Designing a nanobody against 14-3-3 protein epsilon

A protein surface that mixes hydrocarbon with charge poses a particular problem: a binder has to cover the nonpolar side chains without stripping water from the charged ones and leaving them unpartnered. This largely helical site on 14-3-3 protein epsilon is such a surface, and the binder is a nanobody. Every structure and every effect on binding described here is computed, and none is measured.

The target sequence is: QLCCLVFFRKGDYNRYLAEFATDEERKNAAEASLKAYKEASDLAETDLKPTHPIRLGLALNFSVFYYEILNSPDRACRLAKQAFDDAIAELDTLNEDSYKDSTLIMQLLRDNLTLWTSDMHGEPGDQGQEQVEDLETEQS

The starting nanobody is: QLQLVESGGGLVQAGGSMRLSCAASGTAEILSMGWHRQAPGKQRELVAKIAFGTPKYDDSVKGRFTISRDNTKNTVYLQMNSLKVEDTAVYYCAALAYSGKIERYWGQGTQVTVSS

Structure prediction before any mutation:
């Protein structure tokens, strides 16, 4: 949990650096942010439940990084949707201590998905198989 | 805002079967539905839930209970087979729903009594 937070904060720091940087400095900060967020995500998936506020907050900020810094709305939406759906599937206890914090962050994930999905729906056609292909096509 | 109306409870002999229904009405978007139960002197516990077409069950009911959902009617069902005396409880329908925030809603509860 503490190790996850260290990489989470490193990801956030480098994302803010990338926001103010151009050219090579931006590229370097974005790469550092990506690496840190990936390390934080691996730890969160191992150590934290999908409803944990730290895991949800990481998914939120990492998805914003994909959208705003890497200009990858598809990856941003996939990450945010997966985190939201995983949390819904596990949010089944009446007295979870983190319930309010968890559902607040889940609302933010949902708000971003709504906004980002409407920005992407300028295209014609119903391509339902695209979401299935996303599950098969993992980006590496 | 969401209202949940349960039906189907009652008295049944051990080894028997019973089906519970829960109809949801209102303007909130339903994210998941499920069933909890509370036996006398015990805390309310999850029995089964269904989200995005995927069911999840407490270990004590796996293989005996089946949850299903009719999305066109916003209705969830719990088919309970091979009932045991320890299944005796008040069964509550529950839903997670969104209408600007995510909230949990509960039904009034229905008594299921399994006699030996």
């Amino acid at each position: 949990q503490l190790c996850c937070l260290v990489f989470f904060r490193k990801g956030d720091y480098n994302r803010y650096l990338a926001e103010f940087a151009t050219d090579e400095e931006r590229k370097n900060a974005a790469e550092a942010s990506l690496k840190a967020y990936k390390e934080a995500s691996d730890l969160a998936e191992t150590d934290l439940k999908p409803t944990h506020p730290i895991r949800l907050g990481l998914a939120l900020n990492f998805s914003v990084f994909y959208y705003e810094i890497l200009n990858s709305p598809d990856r941003a939406c996939r990450l945010a949707k997966q985190a939201f759906d995983d949390a819904i599937a596990e949010l089944d206890t009446l007295n979870e201590d983190s319930y309010k914090d968890s559902t607040l962050i889940m609302q933010l994930l949902r708000d971003n998905l709504t906004l980002w999905t409407s920005d992407m729906h300028g295209e014609p056609g119903d391509q339902g198989q695209e979401q299935v292909e996303d599950l098969e096509t993992e980006q590496s | 805002q969401l209202q949940l109306v349960e039906s189907g409870g009652g008295l049944v002999q051990a080894g028997g079967s019973m089906r519970l229904s829960c109809a949801a009405s209102g303007t909130a978007e339903i994210l998941s539905m499920g069933w909890h139960r509370q036996a006398p002197g015990k805390q309310r516990e999850l029995v089964a839930k269904i989200a995005f077409g995927t069911p999840k069950y407490d270990d004590s009911v796996k293989g005996r209970f089946t949850i299903s959902r009719d999305n066109t009617k916003n209705t969830v069902y719990l088919q309970m087979n091979s009932l045991k005396v320890e299944d005796t409880a008040v069964y509550y329908c529950a839903a997670l729903a969104y209408s600007g925030k995510i909230e949990r809603y509960w039904g009034q509860g229905t008594q299921v009594t399994v006699s030996s």

Numbering runs sequentially along each chain and follows no antibody scheme. The target offers nonpolar Phe84, Ile88, Ala89, Leu91 and Met106, interspersed with polar Tyr99, Thr103 and Gln107 and charged Asp85, Asp92 and Arg110. The starting nanobody meets them with all three binding loops and some framework. Each variant is made from the best design so far and compared with it.

Together, L96I and R104L are predicted to impair binding. Both original CDR3 residues address the target's Leu91: Leu96 rests against it and Arg104 hydrogen-bonds to its backbone. Leucine cannot make that side-chain bond, but the variant has no reliable modelled placement, and the two effects cannot be separated. The starting design stays.

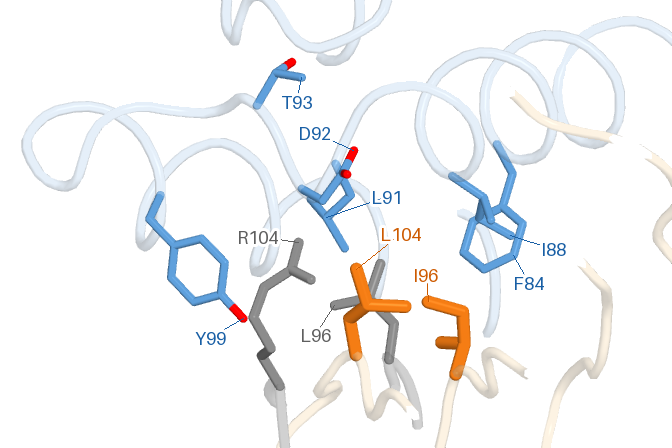
L96I and R104L near target Ile88, Leu91, Asp92 and Tyr99, with old side chains gray, new ones orange and target residues blue. Throughout, dashed lines are the polar contacts of just the one model drawn; a bond that most other predictions lack is treated as absent in the text.

K56A with I102W is expected to leave the nanobody binding less tightly. In CDR2, alanine removes the charge that pairs Lys56 with the target's Glu90. In CDR3, bulky tryptophan replaces an isoleucine nestled among target Phe84, Thr103, Met106 and Gln107. Either change could explain why the complex becomes uncertain, and neither is kept.

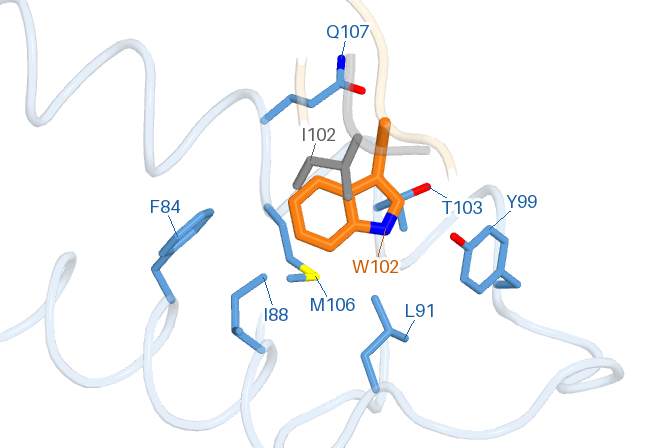
I102W laid onto the earlier design's pose, among target Phe84, Thr103, Met106 and Gln107.

For F52G, L96I and R104L together, the computed verdict is unfavorable. This repeats the first pair and also removes the CDR2 ring that lies against the target's Asp85 and Ile88. No dependable arrangement emerges. Since the pair already fares poorly, we learn little about the binder's Phe52 itself.

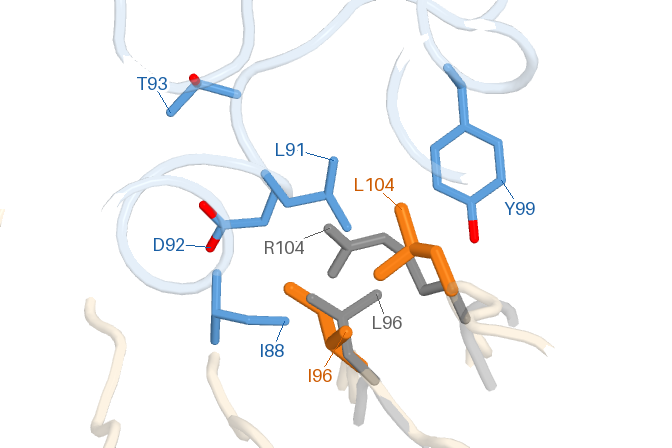
L96I and R104L beside target Ile88, Leu91, Asp92 and Tyr99.

A51V with L96I is predicted to improve binding. The binder's Ala51 only grazes target Ile88, whereas the larger valine sits against target Ala89. Ile96 keeps the contact with target Leu91, and the binder's Arg104 gains packing and a backbone hydrogen bond with target Tyr99. Meanwhile, binder Lys49 stops leaning on Ala89 and binder Lys56 loses its salt bridge to Glu90, so that bridge seems dispensable here. A closer nonpolar fit may explain the gain, though neither replacement can claim it alone. Both are carried forward.

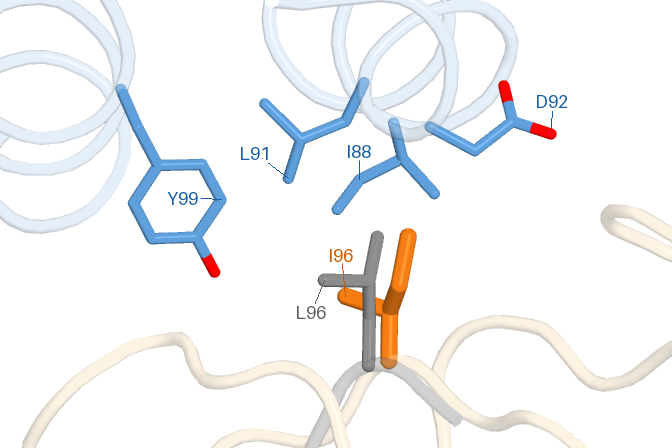
L96I with target Ile88, Leu91, Asp92 and Tyr99.

I102T is expected to leave the nanobody binding far less tightly. The binder's Ile102 touches target Phe84, Thr103, Met106 and Gln107, while its backbone hydrogen-bonds to Tyr99 and Gln107. Threonine keeps the branching but is smaller and brings a hydroxyl into largely nonpolar surroundings, which may be why the variant finds no convincing position.

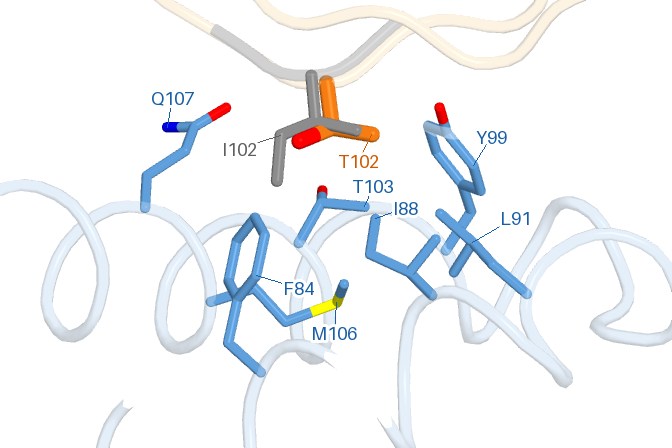
I102T laid onto the earlier design's pose, near target Phe84, Tyr99, Met106 and Gln107.

For R104Y, the predicted verdict is strongly unfavorable. In the best design so far, Arg104 hydrogen-bonds to the backbone of target Leu94, lies against target Tyr99 and bonds to that tyrosine through its own backbone. A rigid ring may be unable to reproduce this arrangement in the present loop, and the placement becomes unreliable. Arginine stays.

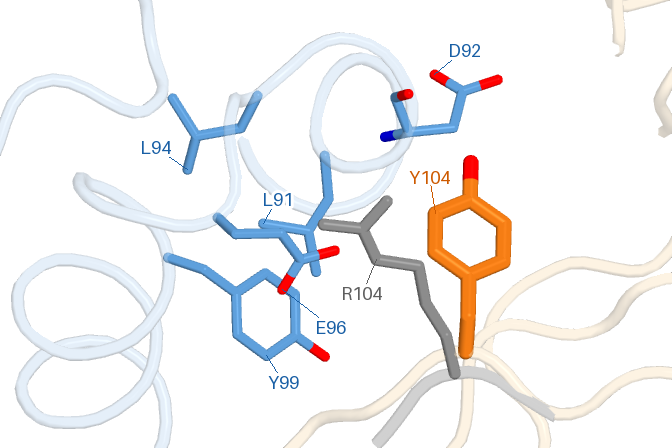
R104Y laid onto the earlier design's pose, beside target Leu91, Asp92, Leu94 and Tyr99.

I102Y is predicted to weaken binding. Tyrosine offers ample nonpolar surface to the target's Phe84 and Met106, yet no trustworthy complex replaces the one made with isoleucine. I infer that shape matters here as well as polarity, and that a long, flat ring fits less well than a compact branched chain.

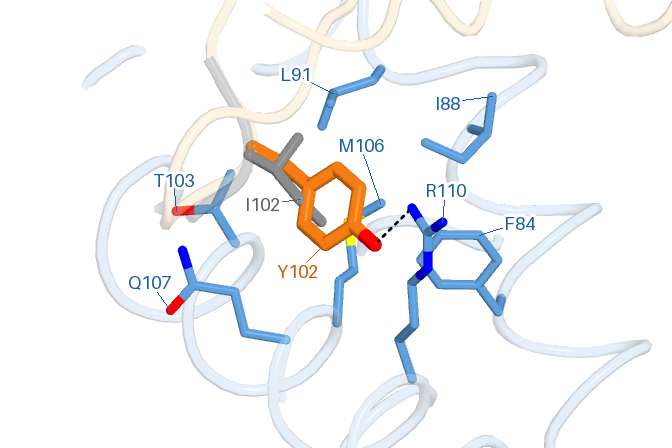
I102Y among target Phe84, Thr103, Met106, Gln107 and Arg110.

Y98D, K101G and R104Y together are expected to leave the nanobody binding more tightly. The binder's Tyr98 lies along target Arg110 and hydrogen-bonds to target Asp111; aspartate exchanges those contacts for a salt bridge to Arg110. Binder position 101 only brushes target Gln107, whether lysine or glycine. Tyr104 now rests on the target's Leu91 and Asp92. A replacement that does badly alone is thus accommodated when other CDR3 residues change with it, and all three are carried forward.

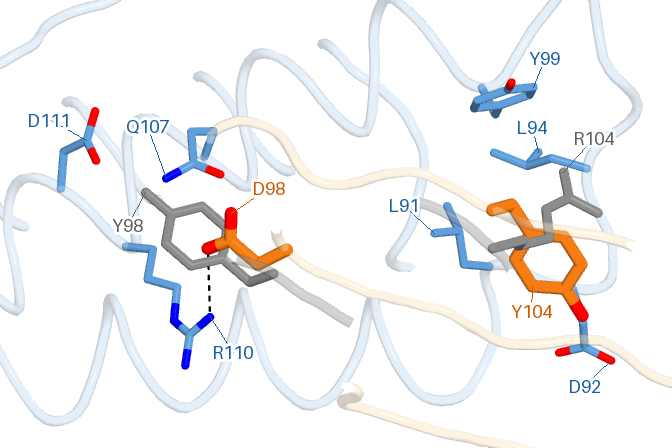
R104Y and Y98D with target Leu91, Asp92, Tyr99, Arg110 and Asp111.

For I96M with I102H, the computed verdict is strongly unfavorable. The binder's Ile96 now covers target Ile88 and Leu91, and its Ile102 still sits by Phe84 and Met106. Methionine is longer and more flexible, and histidine flatter and more polar. Either could disturb the packing, but the complex is too uncertain to say which.

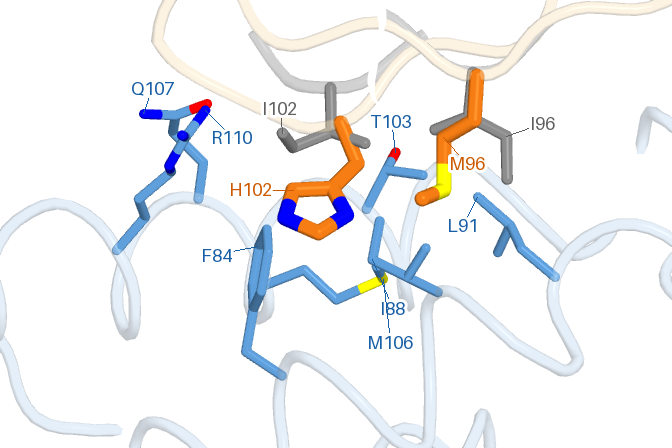
I102H and I96M laid onto the earlier design's pose, near target Phe84, Ile88, Leu91 and Met106.

D98Y is predicted to impair binding severely. The restored tyrosine touches target Arg110 but cannot pair with its charge, and the binder's Ile102 loses its backbone hydrogen bond to target Gln107. New contacts from binder Leu31 to target Phe84 and binder Val51 to target Ile88 do not compensate. This reversal isolates position 98: in this background aspartate is much preferred, plausibly because it complements the nearby positive charge.

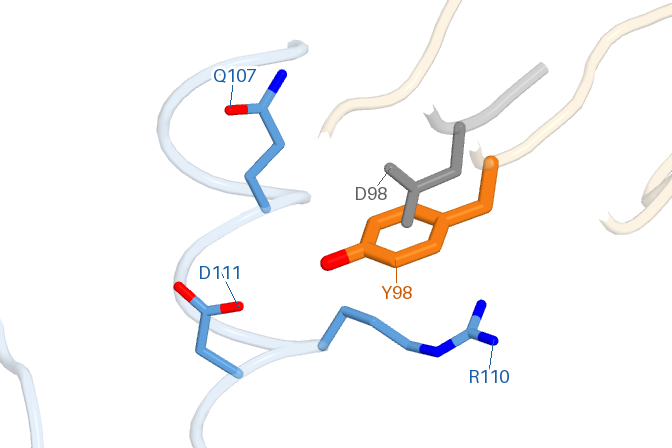
D98Y beside target Gln107, Arg110 and Asp111.

I102K is expected to leave the nanobody binding much less tightly. In isoleucine's place, lysine would bring a positive charge up against the target's Phe84 and Met106. The cost of taking that charge out of water is a likely reason that the variant cannot be placed with confidence.

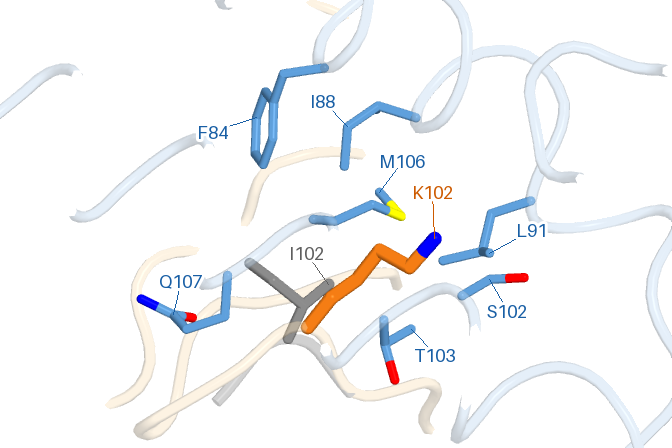
I102K laid onto the earlier design's pose, among target Phe84, Thr103, Met106 and Gln107.

For S32K with F52L, the predicted verdict is strongly unfavorable. Ser32 in CDR1 scarcely reaches target Ile88, while Phe52 in CDR2 covers both that residue and Asp85. The variant adds a long charged chain beside the nonpolar patch and shrinks the side chain covering it. No clear binding geometry survives, and the blame cannot be divided.

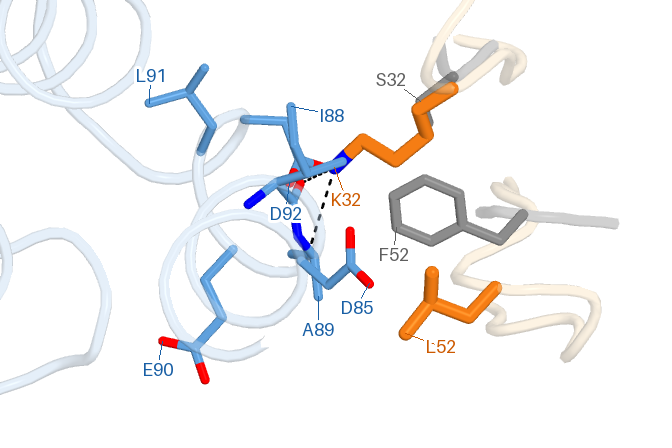
S32K and F52L near target Asp85, Ile88, Ala89 and Asp92.

E29R, L31R and I96L together are predicted to weaken binding greatly. In CDR1, Glu29 forms a salt bridge with target Arg110 and Leu31 touches target Ile88, so two arginines would bring likely repulsion and put charge on a nonpolar contact. The return to leucine at binder position 96 may also alter packing over Ile88 and Leu91. With no reliable structure for the variant, these remain inferences.

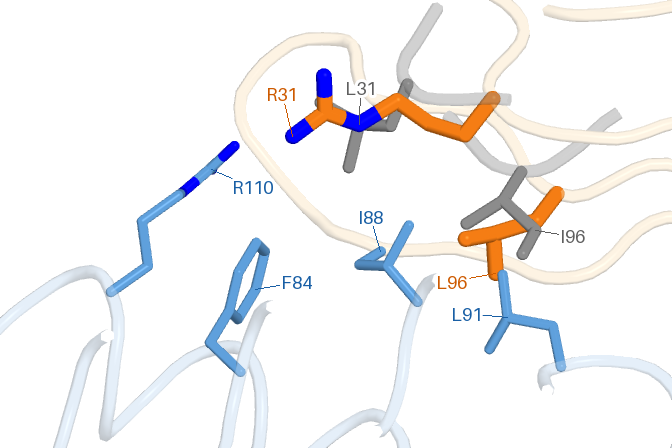
L31R and I96L with target Phe84, Ile88, Leu91 and Arg110.

I102S is expected to leave the nanobody binding far more weakly. Serine lacks most of the hydrocarbon that isoleucine presents to target Phe84, Thr103, Met106 and Gln107, and the modelled complex is again doubtful. As with threonine, a small polar side chain seems to leave this patch poorly covered.

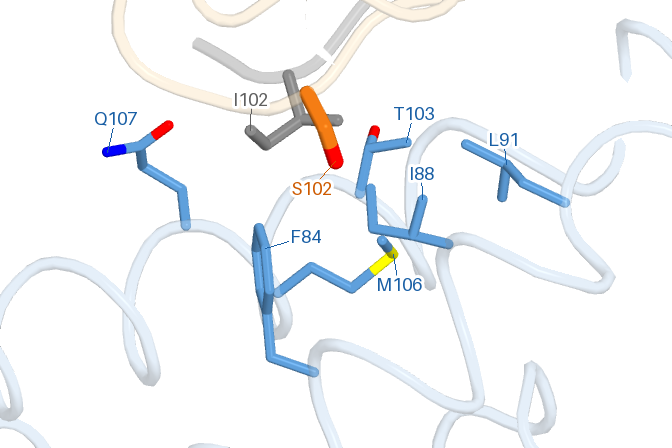
I102S laid onto the earlier design's pose, near target Phe84, Thr103, Met106 and Gln107.

For Y104N, the computed verdict is strongly unfavorable. The binder's Tyr104 spreads its ring across target Leu91 and Asp92, whereas the asparagine variant has no secure placement. Asparagine can make hydrogen bonds but offers little nonpolar surface, which suggests that packing is what tyrosine contributes here.

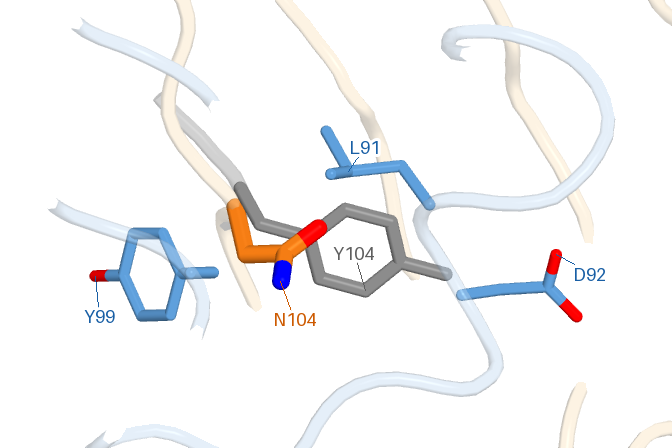
Y104N beside target Leu91, Asp92 and Tyr99.

L31Y is predicted to improve binding. Where the binder's Leu31 touches only Ile88 on the target, tyrosine spans both Ile88 and Phe84, and the binder's Phe52 now reaches Phe84 too. Fuller aromatic cover of this patch is the likely benefit. It comes although binder Ile102 loses its backbone hydrogen bond to target Gln107, and binder Asp98 loses its salt bridge to target Arg110 and is left hydrogen-bonding to Gln107. That bridge may therefore be only part of aspartate's value. Tyr31 is carried forward.

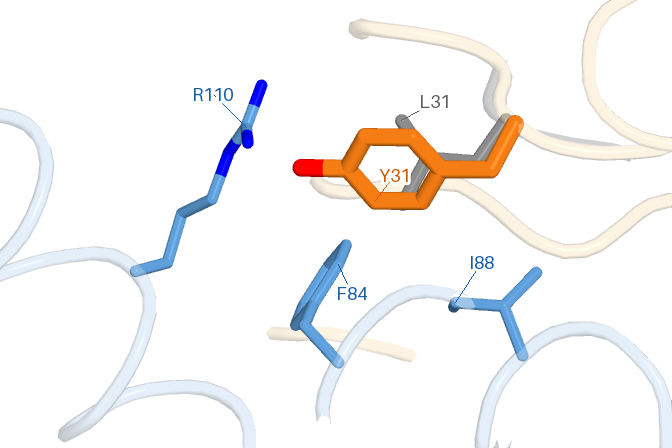
L31Y with target Phe84, Ile88 and Arg110.

V51L, D98T and I102Q together are expected to leave the nanobody binding far less tightly. They enlarge the side chain against target Ala89, remove the carboxylate bonded to target Gln107, and put an amide beside target Phe84 and Met106. The resulting complex is ill defined. Earlier variants make Gln102 a suspect, but this one does not isolate it.

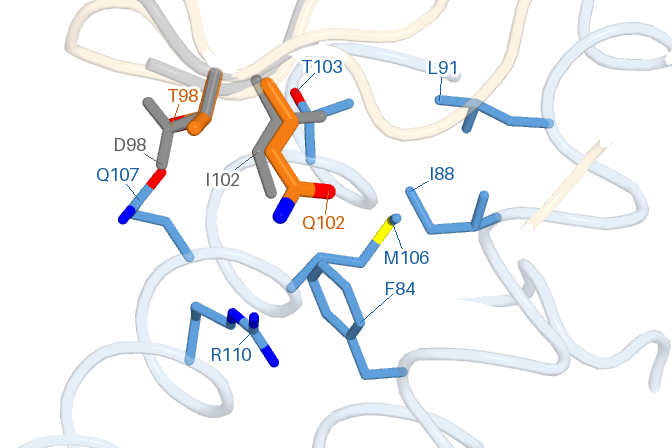
I102Q and D98T laid onto the earlier design's pose, near target Phe84, Met106, Gln107 and Arg110.

For Y104L, the predicted verdict is strongly favorable. By now the binder's Tyr104 rests only on target Asp92. Leucine keeps that contact and adds packing and a backbone hydrogen bond with target Tyr99. The binder's framework His36 also comes against Asp92 and hydrogen-bonds to it, while its Ile102 loses touch with target Thr103. The smaller nonpolar side chain may let this part of the nanobody settle closer. Leu104 also appears in two unsuccessful early variants, so its benefit seems to depend on the replacements made since. It is kept.

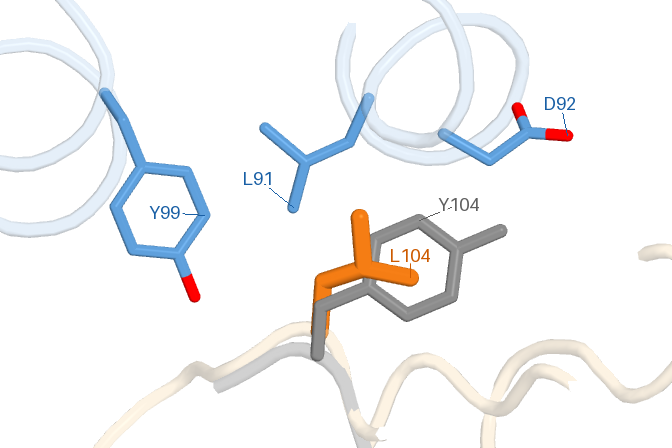
Y104L beside target Leu91, Asp92 and Tyr99.

That variant is the best design overall, differing from the start by L31Y, A51V, L96I, Y98D, K101G and R104L. Its interface is modelled with confidence, and its predicted binding is far better than that of the starting nanobody.

Its sequence is: QLQLVESGGGLVQAGGSMRLSCAASGTAEIYSMGWHRQAPGKQRELVAKIVFGTPKYDDSVKGRFTISRDNTKNTVYLQMNSLKVEDTAVYYCAAIADSGGIELYWGQGTQVTVSS

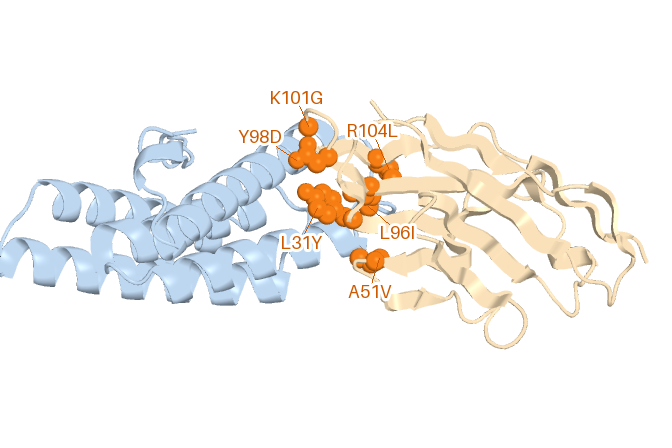
The whole final complex, with the target pale blue, the binder pale orange and the side chains that differ from the start as orange spheres.

What the predictions favor against this target is closely fitted nonpolar cover with polar partners around it. The binder's aromatic Tyr31 and Phe52 share target Phe84 and Ile88, its compact Val51 meets Ala89, and its Ile96 covers Ile88 and Leu91. Binder position 102, against target Phe84, Met106 and Gln107, favors isoleucine over every alternative tried alone. With the other replacements in place, binder position 104 favors leucine against target Asp92 and Tyr99.

Around that core, the binder's Glu29 pairs with target Arg110, its Lys49 and His36 engage target Asp92, and its Glu103 hydrogen-bonds to target Tyr99, although no variant tests these individually. The CDR3 backbone bonds to target Tyr99 and, in the final model, once more to Gln107. Aspartate is favored over tyrosine at binder position 98, even though its salt bridge does not persist.

The predictions argue against small polar, charged or bulky aromatic side chains at binder position 102 and against asparagine at 104. Less directly, because those replacements come in combinations, they also discourage added positive charge in CDR1. Preferences at binder position 104 shift with the rest of the design, so a side chain rejected there deserves another look once its surroundings have changed.